The target is an actinomycete protein of peptidase inhibitor family I36, possibly a single domain of it: MHRRTIKGIAVAALVTAASFSTATPASAGQCTLNACGVVINESRHAAFIGEWCGNPGKICSYKVLMPGEHSQKYFRDTDGFNLQCDGVVQWGYGGSTSNQRAHVDVKISDFNTVYIRYQGC

The starting design is a 68-residue minibinder: QSLEEKYPFINLKEMISKLANVPEFKSKSEKEQIKEWKEVLTEQYGDQVEDKFLDELAKEVIKELNAQ

Co-folded model of the target and the binder:
Amino acid sequence: MHRRTIKGIAVAALVTAASFSTATPASAGQCTLNACGVVINESRHAAFIGEWCGNPGKICSYKVLMPGEHSQKYFRDTDGFNLQCDGVVQWGYGGSTSNQRAHVDVKISDFNTVYIRYQGC
Amino acid sequence: QSLEEKYPFINLKEMISKLANVPEFKSKSEKEQIKEWKEVLTEQYGDQVEDKFLDELAKEVIKELNAQ
Repeated sequence: MHRRTIKGIAVAALVTAASFSTATPASAGQCTLNACGVVINESRHAAFIGEWCGNPGKICSYKVLMPGEHSQKYFRDTDGFNLQCDGVVQWGYGGSTSNQRAHVDVKISDFNTVYIRYQGC
Repeated sequence: QSLEEKYPFINLKEMISKLANVPEFKSKSEKEQIKEWKEVLTEQYGDQVEDKFLDELAKEVIKELNAQ
């Protein structure tokens, strides 16, 4: 092929363009379009996070998210949170806030970064 | 009532910001973007948000994404 200067580009691009450079264990598979669900605990109290299972579903298995922690410490993609105490969450920086009841599993999307702003323990 | 008031977990600016960082998505036609984004929104929010609002959200997000 006289396209040898472009041979690597053409062949490699065609073949490796289909390859997952993100090869993913992202097929494990929780992020969407490279966006992943994140919970950030800015309250002074522990909260709970986890993966979502079932329909209508709930958090399968809780992980403790200590004050100051980001959920990425435990999961690439976080699917839900559960507050220890009634509190306030914010849906993305500068987004809407919600009063959130303690002990309720709350589903989040891959496009949410949720800030736990306060827990009233 | 705006969509963000009814569904506080929906953040248009966050969605736009995250989509703007996906070159493979940005390179698609607007019609392809709306179709694909609607499929994503349905998967993420279909159990919480009525389909007609997801249609509106898909169009609004893509319109704003491409207005940038």

The site combines the target's strand residues Trp91, Asn112 and Thr113 with two loop segments, Thr32 to Cys36 and Lys107 to Phe111. The binder's first loop lies against Trp91, helix 1 meets Asn112 and Thr113, and helix 3 covers Thr32, Leu33 and Ser109 to Phe111. The following loop reaches Lys107.

All structures and binding effects described here are computed, with none measured. Each trial makes substitutions in the binder's best version so far, the template.

## Trial 1: positions 36 and 48

Glu36 to Leu with Gln48 to Arg gives a predicted gain, and both enter the template. Neither old residue has a steady target contact. Leu36, in helix 3, now packs against the target's Val11, while Arg48, in the following loop, lies along the target's Lys107 and hydrogen-bonds to its backbone. These contacts may outweigh the repulsion between two positive side chains, though either substitution could be responsible.

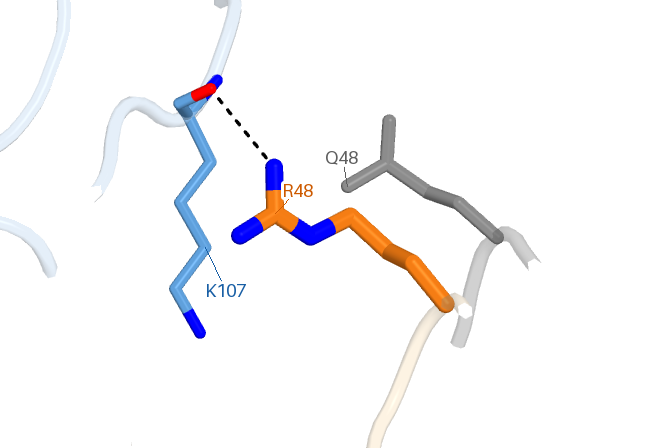
Gln48 to Arg near Lys107, with the old side chain gray, the new one orange and the target blue. The close-ups each come from a single predicted structure, whose polar contacts are dashed; only those that persist from model to model count as bonds in the text.

## Trial 2: positions 9, 45 and 53

Phe9 to Ile, Tyr45 to Phe and Phe53 to Asp together outperform the template in silico and are carried forward. Ile9 preserves the packing on the target's Trp91 and the backbone hydrogen bond to Asn112. Phe45 still rests on the target's Ser109 but lacks the hydroxyl that bonded to it. Position 53, in helix 4, has no steady contact either way. The pose shifts, bringing Leu36 against the target's Phe20 and costing Lys18 and Gln44 a contact each with Phe111. No single cause stands out.

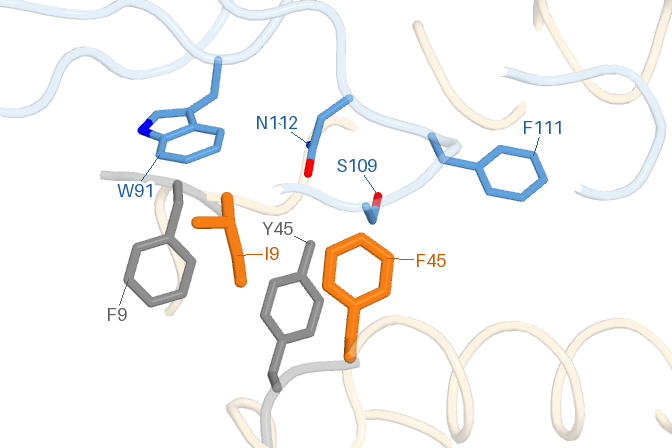
Phe9 to Ile and Tyr45 to Phe, with the target's Trp91, Ser109, Phe111 and Asn112.

## Trial 3: positions 4 and 47

Glu4 to Arg with Asp47 to Val brings a large predicted loss, and no reliable pose emerges. Glu4 only grazes the target's Ser96, but Asp47 forms a salt bridge with Lys107. Valine cannot supply that charge, which is a plausible cause.

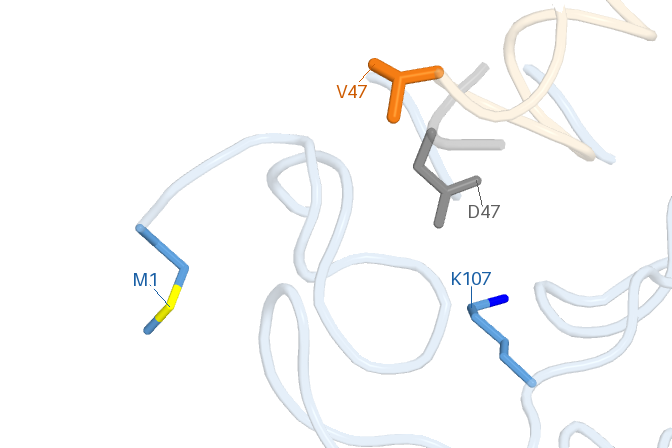
Asp47 to Val, with the target's Met1 and Lys107.

## Trial 4: positions 11, 14 and 44

Asn11 to Gln, Glu14 to Tyr and Gln44 to Glu underperform badly in silico, leaving the binder without a convincing placement. All three original residues make hydrogen bonds to the target: Asn11 to the Trp91 backbone, Glu14 to Thr113, and Gln44 to Thr32 and Asp110. Glu44 would also put like charge beside Asp110.

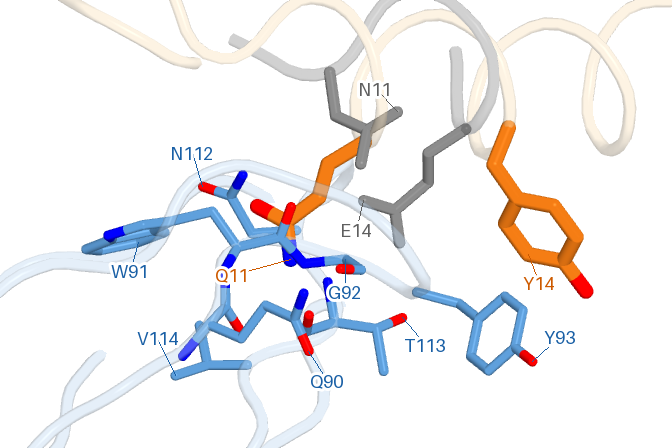
Glu14 to Tyr and Asn11 to Gln, laid onto the template's pose near the target's Trp91, Asn112 and Thr113.

## Trial 5: positions 11 and 48

Asn11 to Tyr with Arg48 to Glu causes a steep predicted loss, with no dependable pose. Glutamate might seem a natural partner for the target's Lys107, but it cannot donate arginine's hydrogen bond to the backbone. Tyrosine, meanwhile, may be unable to reproduce the short reach from Asn11 to the target's Trp91.

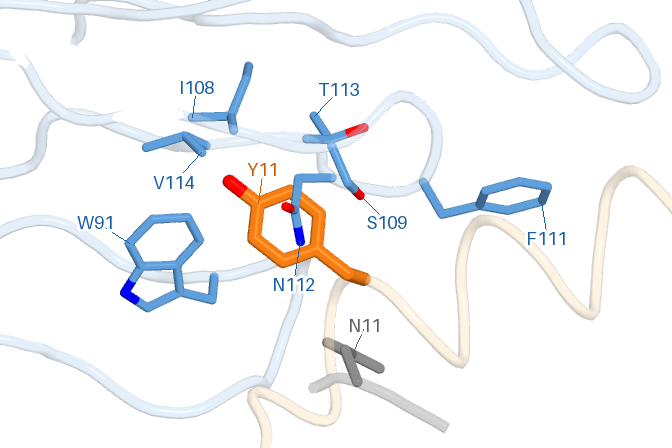
Asn11 to Tyr, overlaid on the template's pose near the target's Trp91 and Asn112.

## Trial 6: positions 43 and 48

With Glu43 to Asn and Arg48 to Ile, the design falls far behind in silico. Position 43 contributes little contact before or after, whereas Ile48 gives up the hold on the target's Lys107, the likelier cause. The binder shifts, gaining contacts with the target's Tyr93 and Phe111 while helix 3 loses packing on Phe20, Thr32 and Ser109.

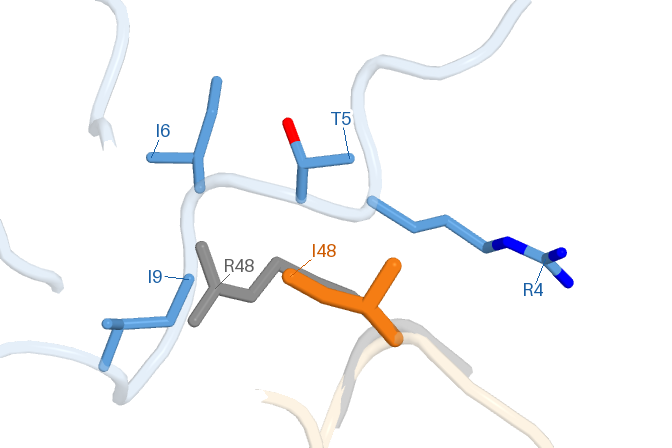
Arg48 to Ile, with the old binder laid onto the new pose near the target's Arg4, Thr5, Ile6 and Ile9.

## Trial 7: positions 27 and 56

Ser27 to Ala and Glu56 to Lys yield a predicted gain and join the template. Neither position, in helices 2 and 4 respectively, steadily touches the target before or after. The pose shifts and Leu36 leaves the target's Phe20, so the contacts do not explain the result. Alanine's preference for helices or the altered charge might contribute.

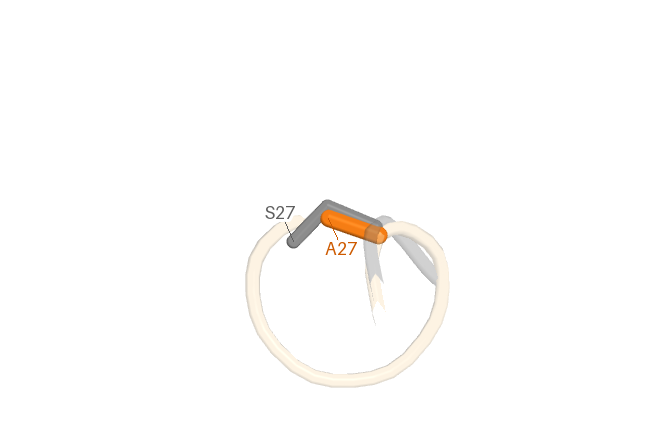
Ser27 to Ala, with no target residue close enough to be drawn.

## Trial 8: positions 9 and 20

Ile9 to Phe with Ala20 to Ser underperforms in silico. Phenylalanine makes the same contacts with the target's Trp91 and Asn112, and position 20 stays off the interface. The cause is unclear, although serine could weaken helix 1.

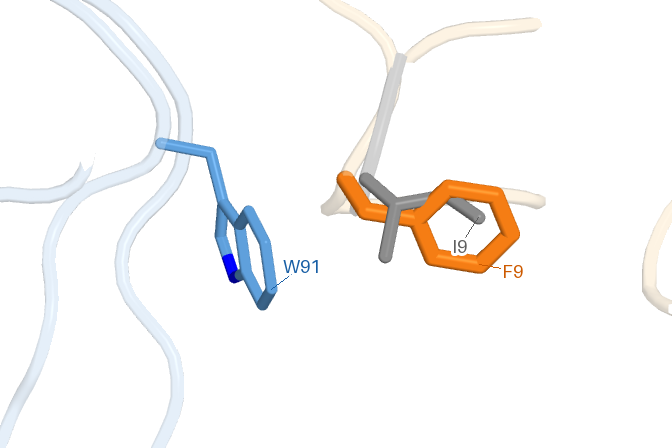
Ile9 to Phe beside the target's Trp91, with the old binder laid onto the new pose.

## Trial 9: positions 9 and 45

A large predicted loss follows Ile9 to Trp with Phe45 to Gln. Trp9 retains the existing contacts, but Gln45 merely brushes the target's Ser109. Nearby, Val40 comes off the target's Phe111 and Asp47 loses its salt bridge, suggesting that the ring at 45 helps seat this end of helix 3.

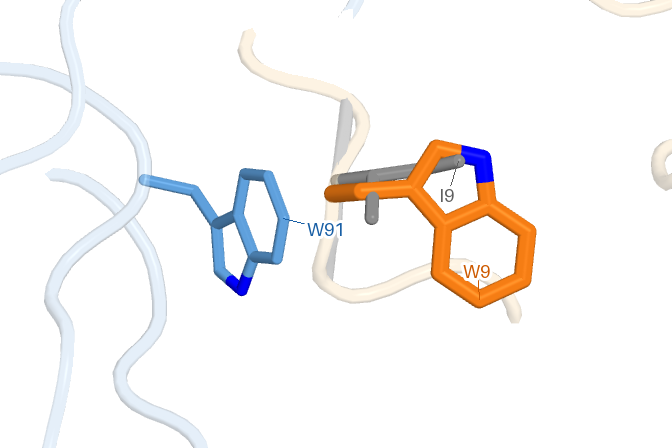
Ile9 to Trp beside the target's Trp91.

## Trial 10: positions 19, 24 and 47

Leu19 to Gln, Glu24 to Gln and Asp47 to Glu strongly underperform in silico. Gln19 turns a faint contact into packing on the target's Leu33 and Phe111 and bonds to the Leu33 backbone, while Gln24 skims Leu33. However, Glu47 loses the salt bridge to the target's Lys107, and Val40 leaves Thr32. Charge alone seems insufficient at 47, where side-chain length may also matter.

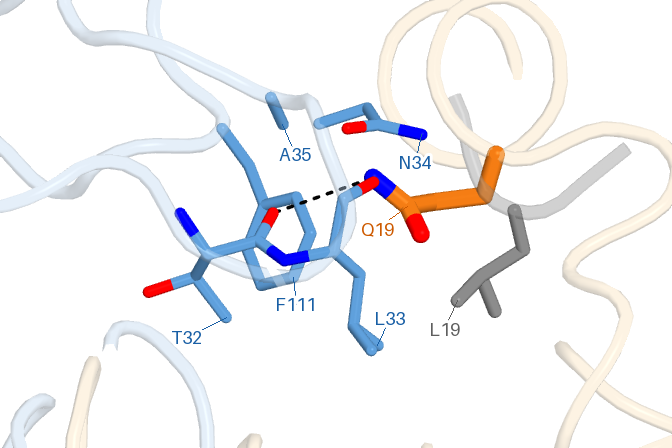
Leu19 to Gln near the target's Leu33 and Phe111, with the old binder laid onto the new pose.

## Trial 11: positions 14 and 45

Glu14 to Tyr with Phe45 to Trp produces a severe predicted loss and no credible pose. Glu14 normally packs against the target's Asn112 and Thr113 and bonds to both backbone and side chain of Thr113. Tyrosine is unlikely to copy that arrangement, and tryptophan may fit poorly against Ser109.

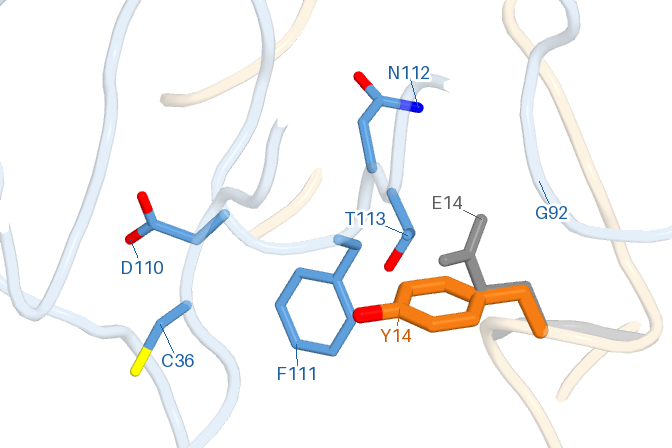
Glu14 to Tyr, overlaid on the template's pose near the target's Phe111, Asn112 and Thr113.

## Trial 12: positions 14, 43 and 48

Glu14 to Ser, Glu43 to Leu and Arg48 to Asn do far worse in silico, and the binder's placement becomes uncertain. Glu43 has no steady contact to lose. Ser14 and Asn48 remain polar but are probably too short to reach the target's Thr113 and Lys107 as their predecessors do.

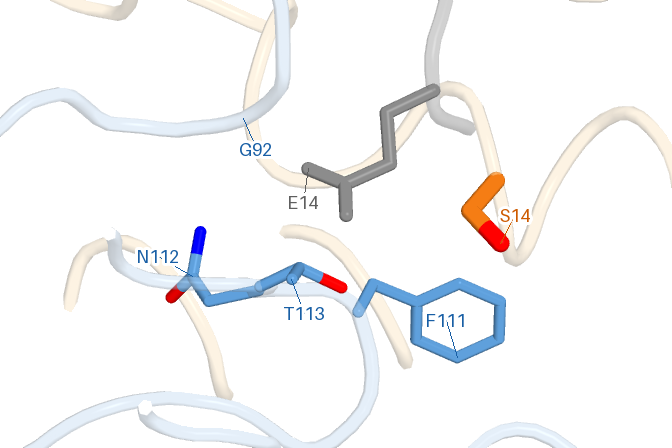
Glu14 to Ser, overlaid on the template's pose near the target's Asn112 and Thr113.

## Trial 13: positions 8 and 36

For Pro8 to Glu with Leu36 to Asn, the predicted loss is large. Glu8 drops proline's light touch on the target's Trp91, Ser96 and Ser98, and Asn36 only grazes Leu33. The first loop slips along the target, with Ile10 and Asn11 taking over the contacts of Ile9, and Asn11 losing its bond to Trp91. Proline's rigidity may hold this loop in register.

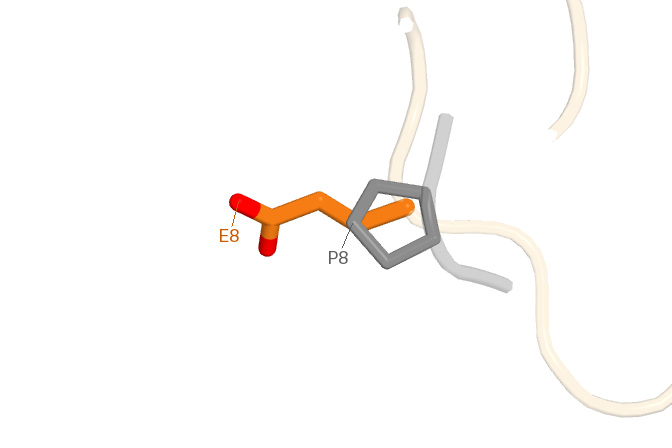
Pro8 to Glu, with the old binder laid onto the new pose and no target residue close enough to be drawn.

## Trial 14: positions 9 and 14

Ile9 to Lys with Glu14 to Asp underperforms by a wide margin in silico. Lys9 keeps the contacts with the target's Trp91 and Asn112. Asp14, one methylene shorter than glutamate, loses the hydrogen bonds to Thr113, which again points to reach. Farther away, the Gln44 side-chain bond to the target's Asp110 and the Asp47 salt bridge also disappear.

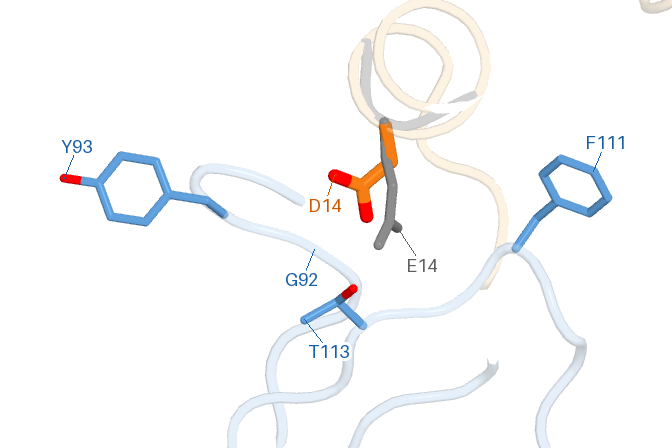
Glu14 to Asp near the target's Gly92, Tyr93, Phe111 and Thr113, with the old binder laid onto the new pose.

## Trial 15: positions 19 and 44

Leu19 to Phe with Gln44 to Ile results in a heavy predicted loss, without a trustworthy pose. Leu19 is marginal to the interface, but Gln44 bonds to the target's Thr32 and to both side chain and backbone of Asp110. Isoleucine's side chain cannot hydrogen-bond, making it the stronger suspect.

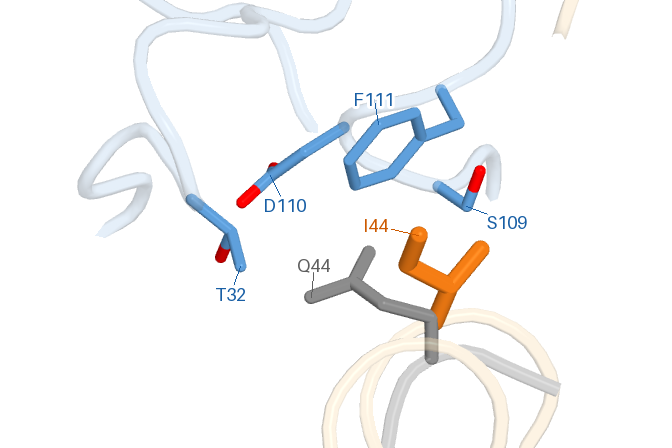
Gln44 to Ile, overlaid on the template's pose among the target's Thr32, Ser109, Asp110 and Phe111.

## Trial 16: positions 4, 9 and 40

Glu4 to Arg, Ile9 to Gln and Val40 to Ile fall well short of the template in silico. Arg4 loses the backbone hydrogen bond that Glu4 now makes to the target's Ser96, while Gln9 preserves the usual contacts. Ile40 adds the target's Leu33 to its packing on Thr32 and Phe111, but Trp37 leaves Leu33 and Gln44 loses its bond to Thr32. The extra methyl may crowd these neighbours.

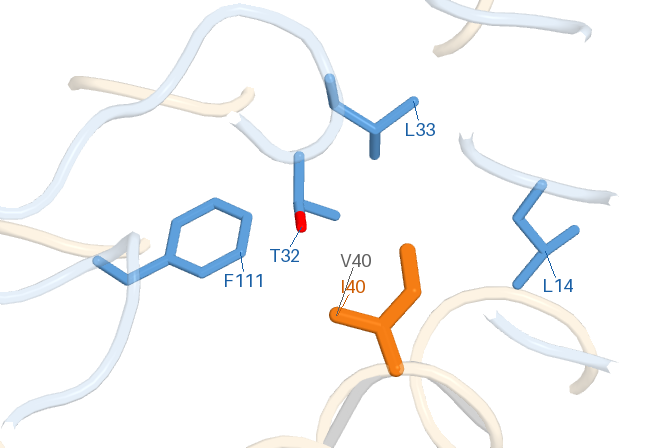
Val40 to Ile near the target's Thr32, Leu33 and Phe111, with the old binder laid onto the new pose.

## Trial 17: positions 4 and 48

Glu4 to Arg with Arg48 to Tyr shows a major predicted loss. Arg4 again forfeits the bond to the target's Ser96, and Tyr48 makes only glancing contact with Lys107. The pose shifts and the Asp47 salt bridge breaks, so both ends of the interface appear to loosen.

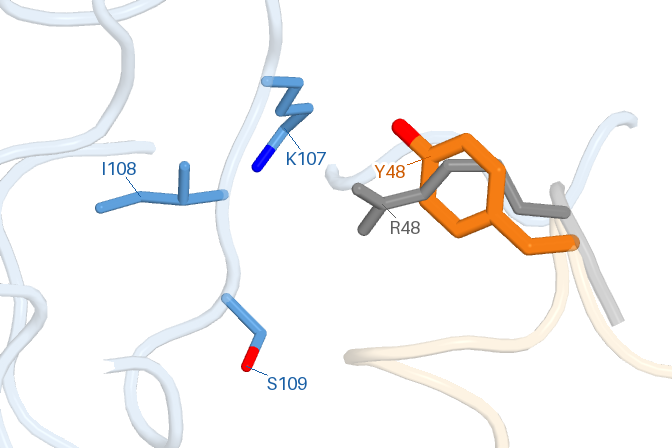
Arg48 to Tyr beside the target's Lys107, Ile108 and Ser109.

## Trial 18: positions 27 and 37

Ala27 to Ser with Trp37 to Phe underperforms in silico. Ser27 has no steady target contact. The smaller ring at 37 keeps the target's Phe111 but no longer spans to Leu33, and new helix 1 contacts with Leu33, Cys36 and Phe111 apparently do not compensate.

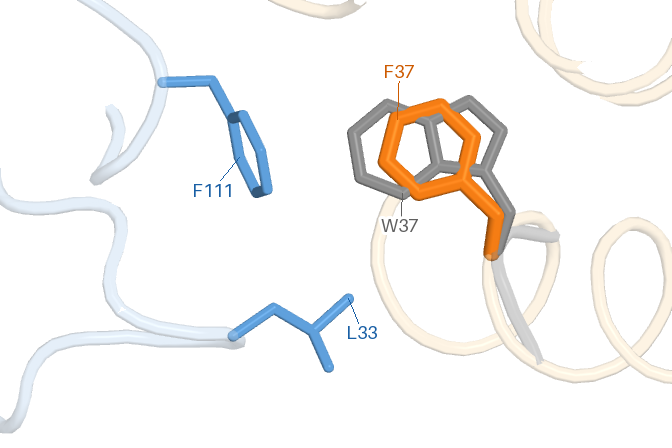
Trp37 to Phe near the target's Leu33 and Phe111, with the old binder laid onto the new pose.

## What the target wants

The best design is the template from trial 7: QSLEEKYPIINLKEMISKLANVPEFKAKSEKEQIKLWKEVLTEQFGDRVEDKDLDKLAKEVIKELNAQ

It carries Ile9, Ala27, Leu36, Phe45, Arg48, Asp53 and Lys56, far outperforms the start in silico, and has a confidently predicted interface.

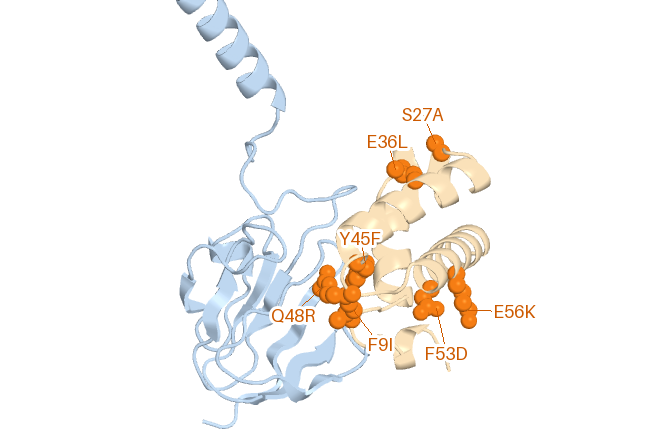
The final complex, with the target pale blue, the binder pale orange and side chains that differ from the start as orange spheres.

Every trial combines substitutions, so preferences at single positions are inferences. The predictions favor polar side chains of the right reach: Asn11 for the target's Trp91 backbone, Glu14 for Thr113, Gln44 for Thr32 and Asp110, and Asp47 with Arg48 for Lys107.

They also favor nonpolar cover for the target's Leu33 and Phe111, supplied by Val22, Phe25, a large ring at 37 and a compact valine at 40, with Lys18 lying across Phe111 to reach Thr113. Phe45 suits the target's Ser109. Every residue tried at 9 keeps the contacts with Trp91 and Asn112, though isoleucine features in the best designs, alongside Glu4 and Pro8.

The predictions argue against replacing the polar anchors, even with close relatives such as aspartate at 14 or glutamate at 47, and against adding contacts at the expense of the existing hydrogen bonds and salt bridge.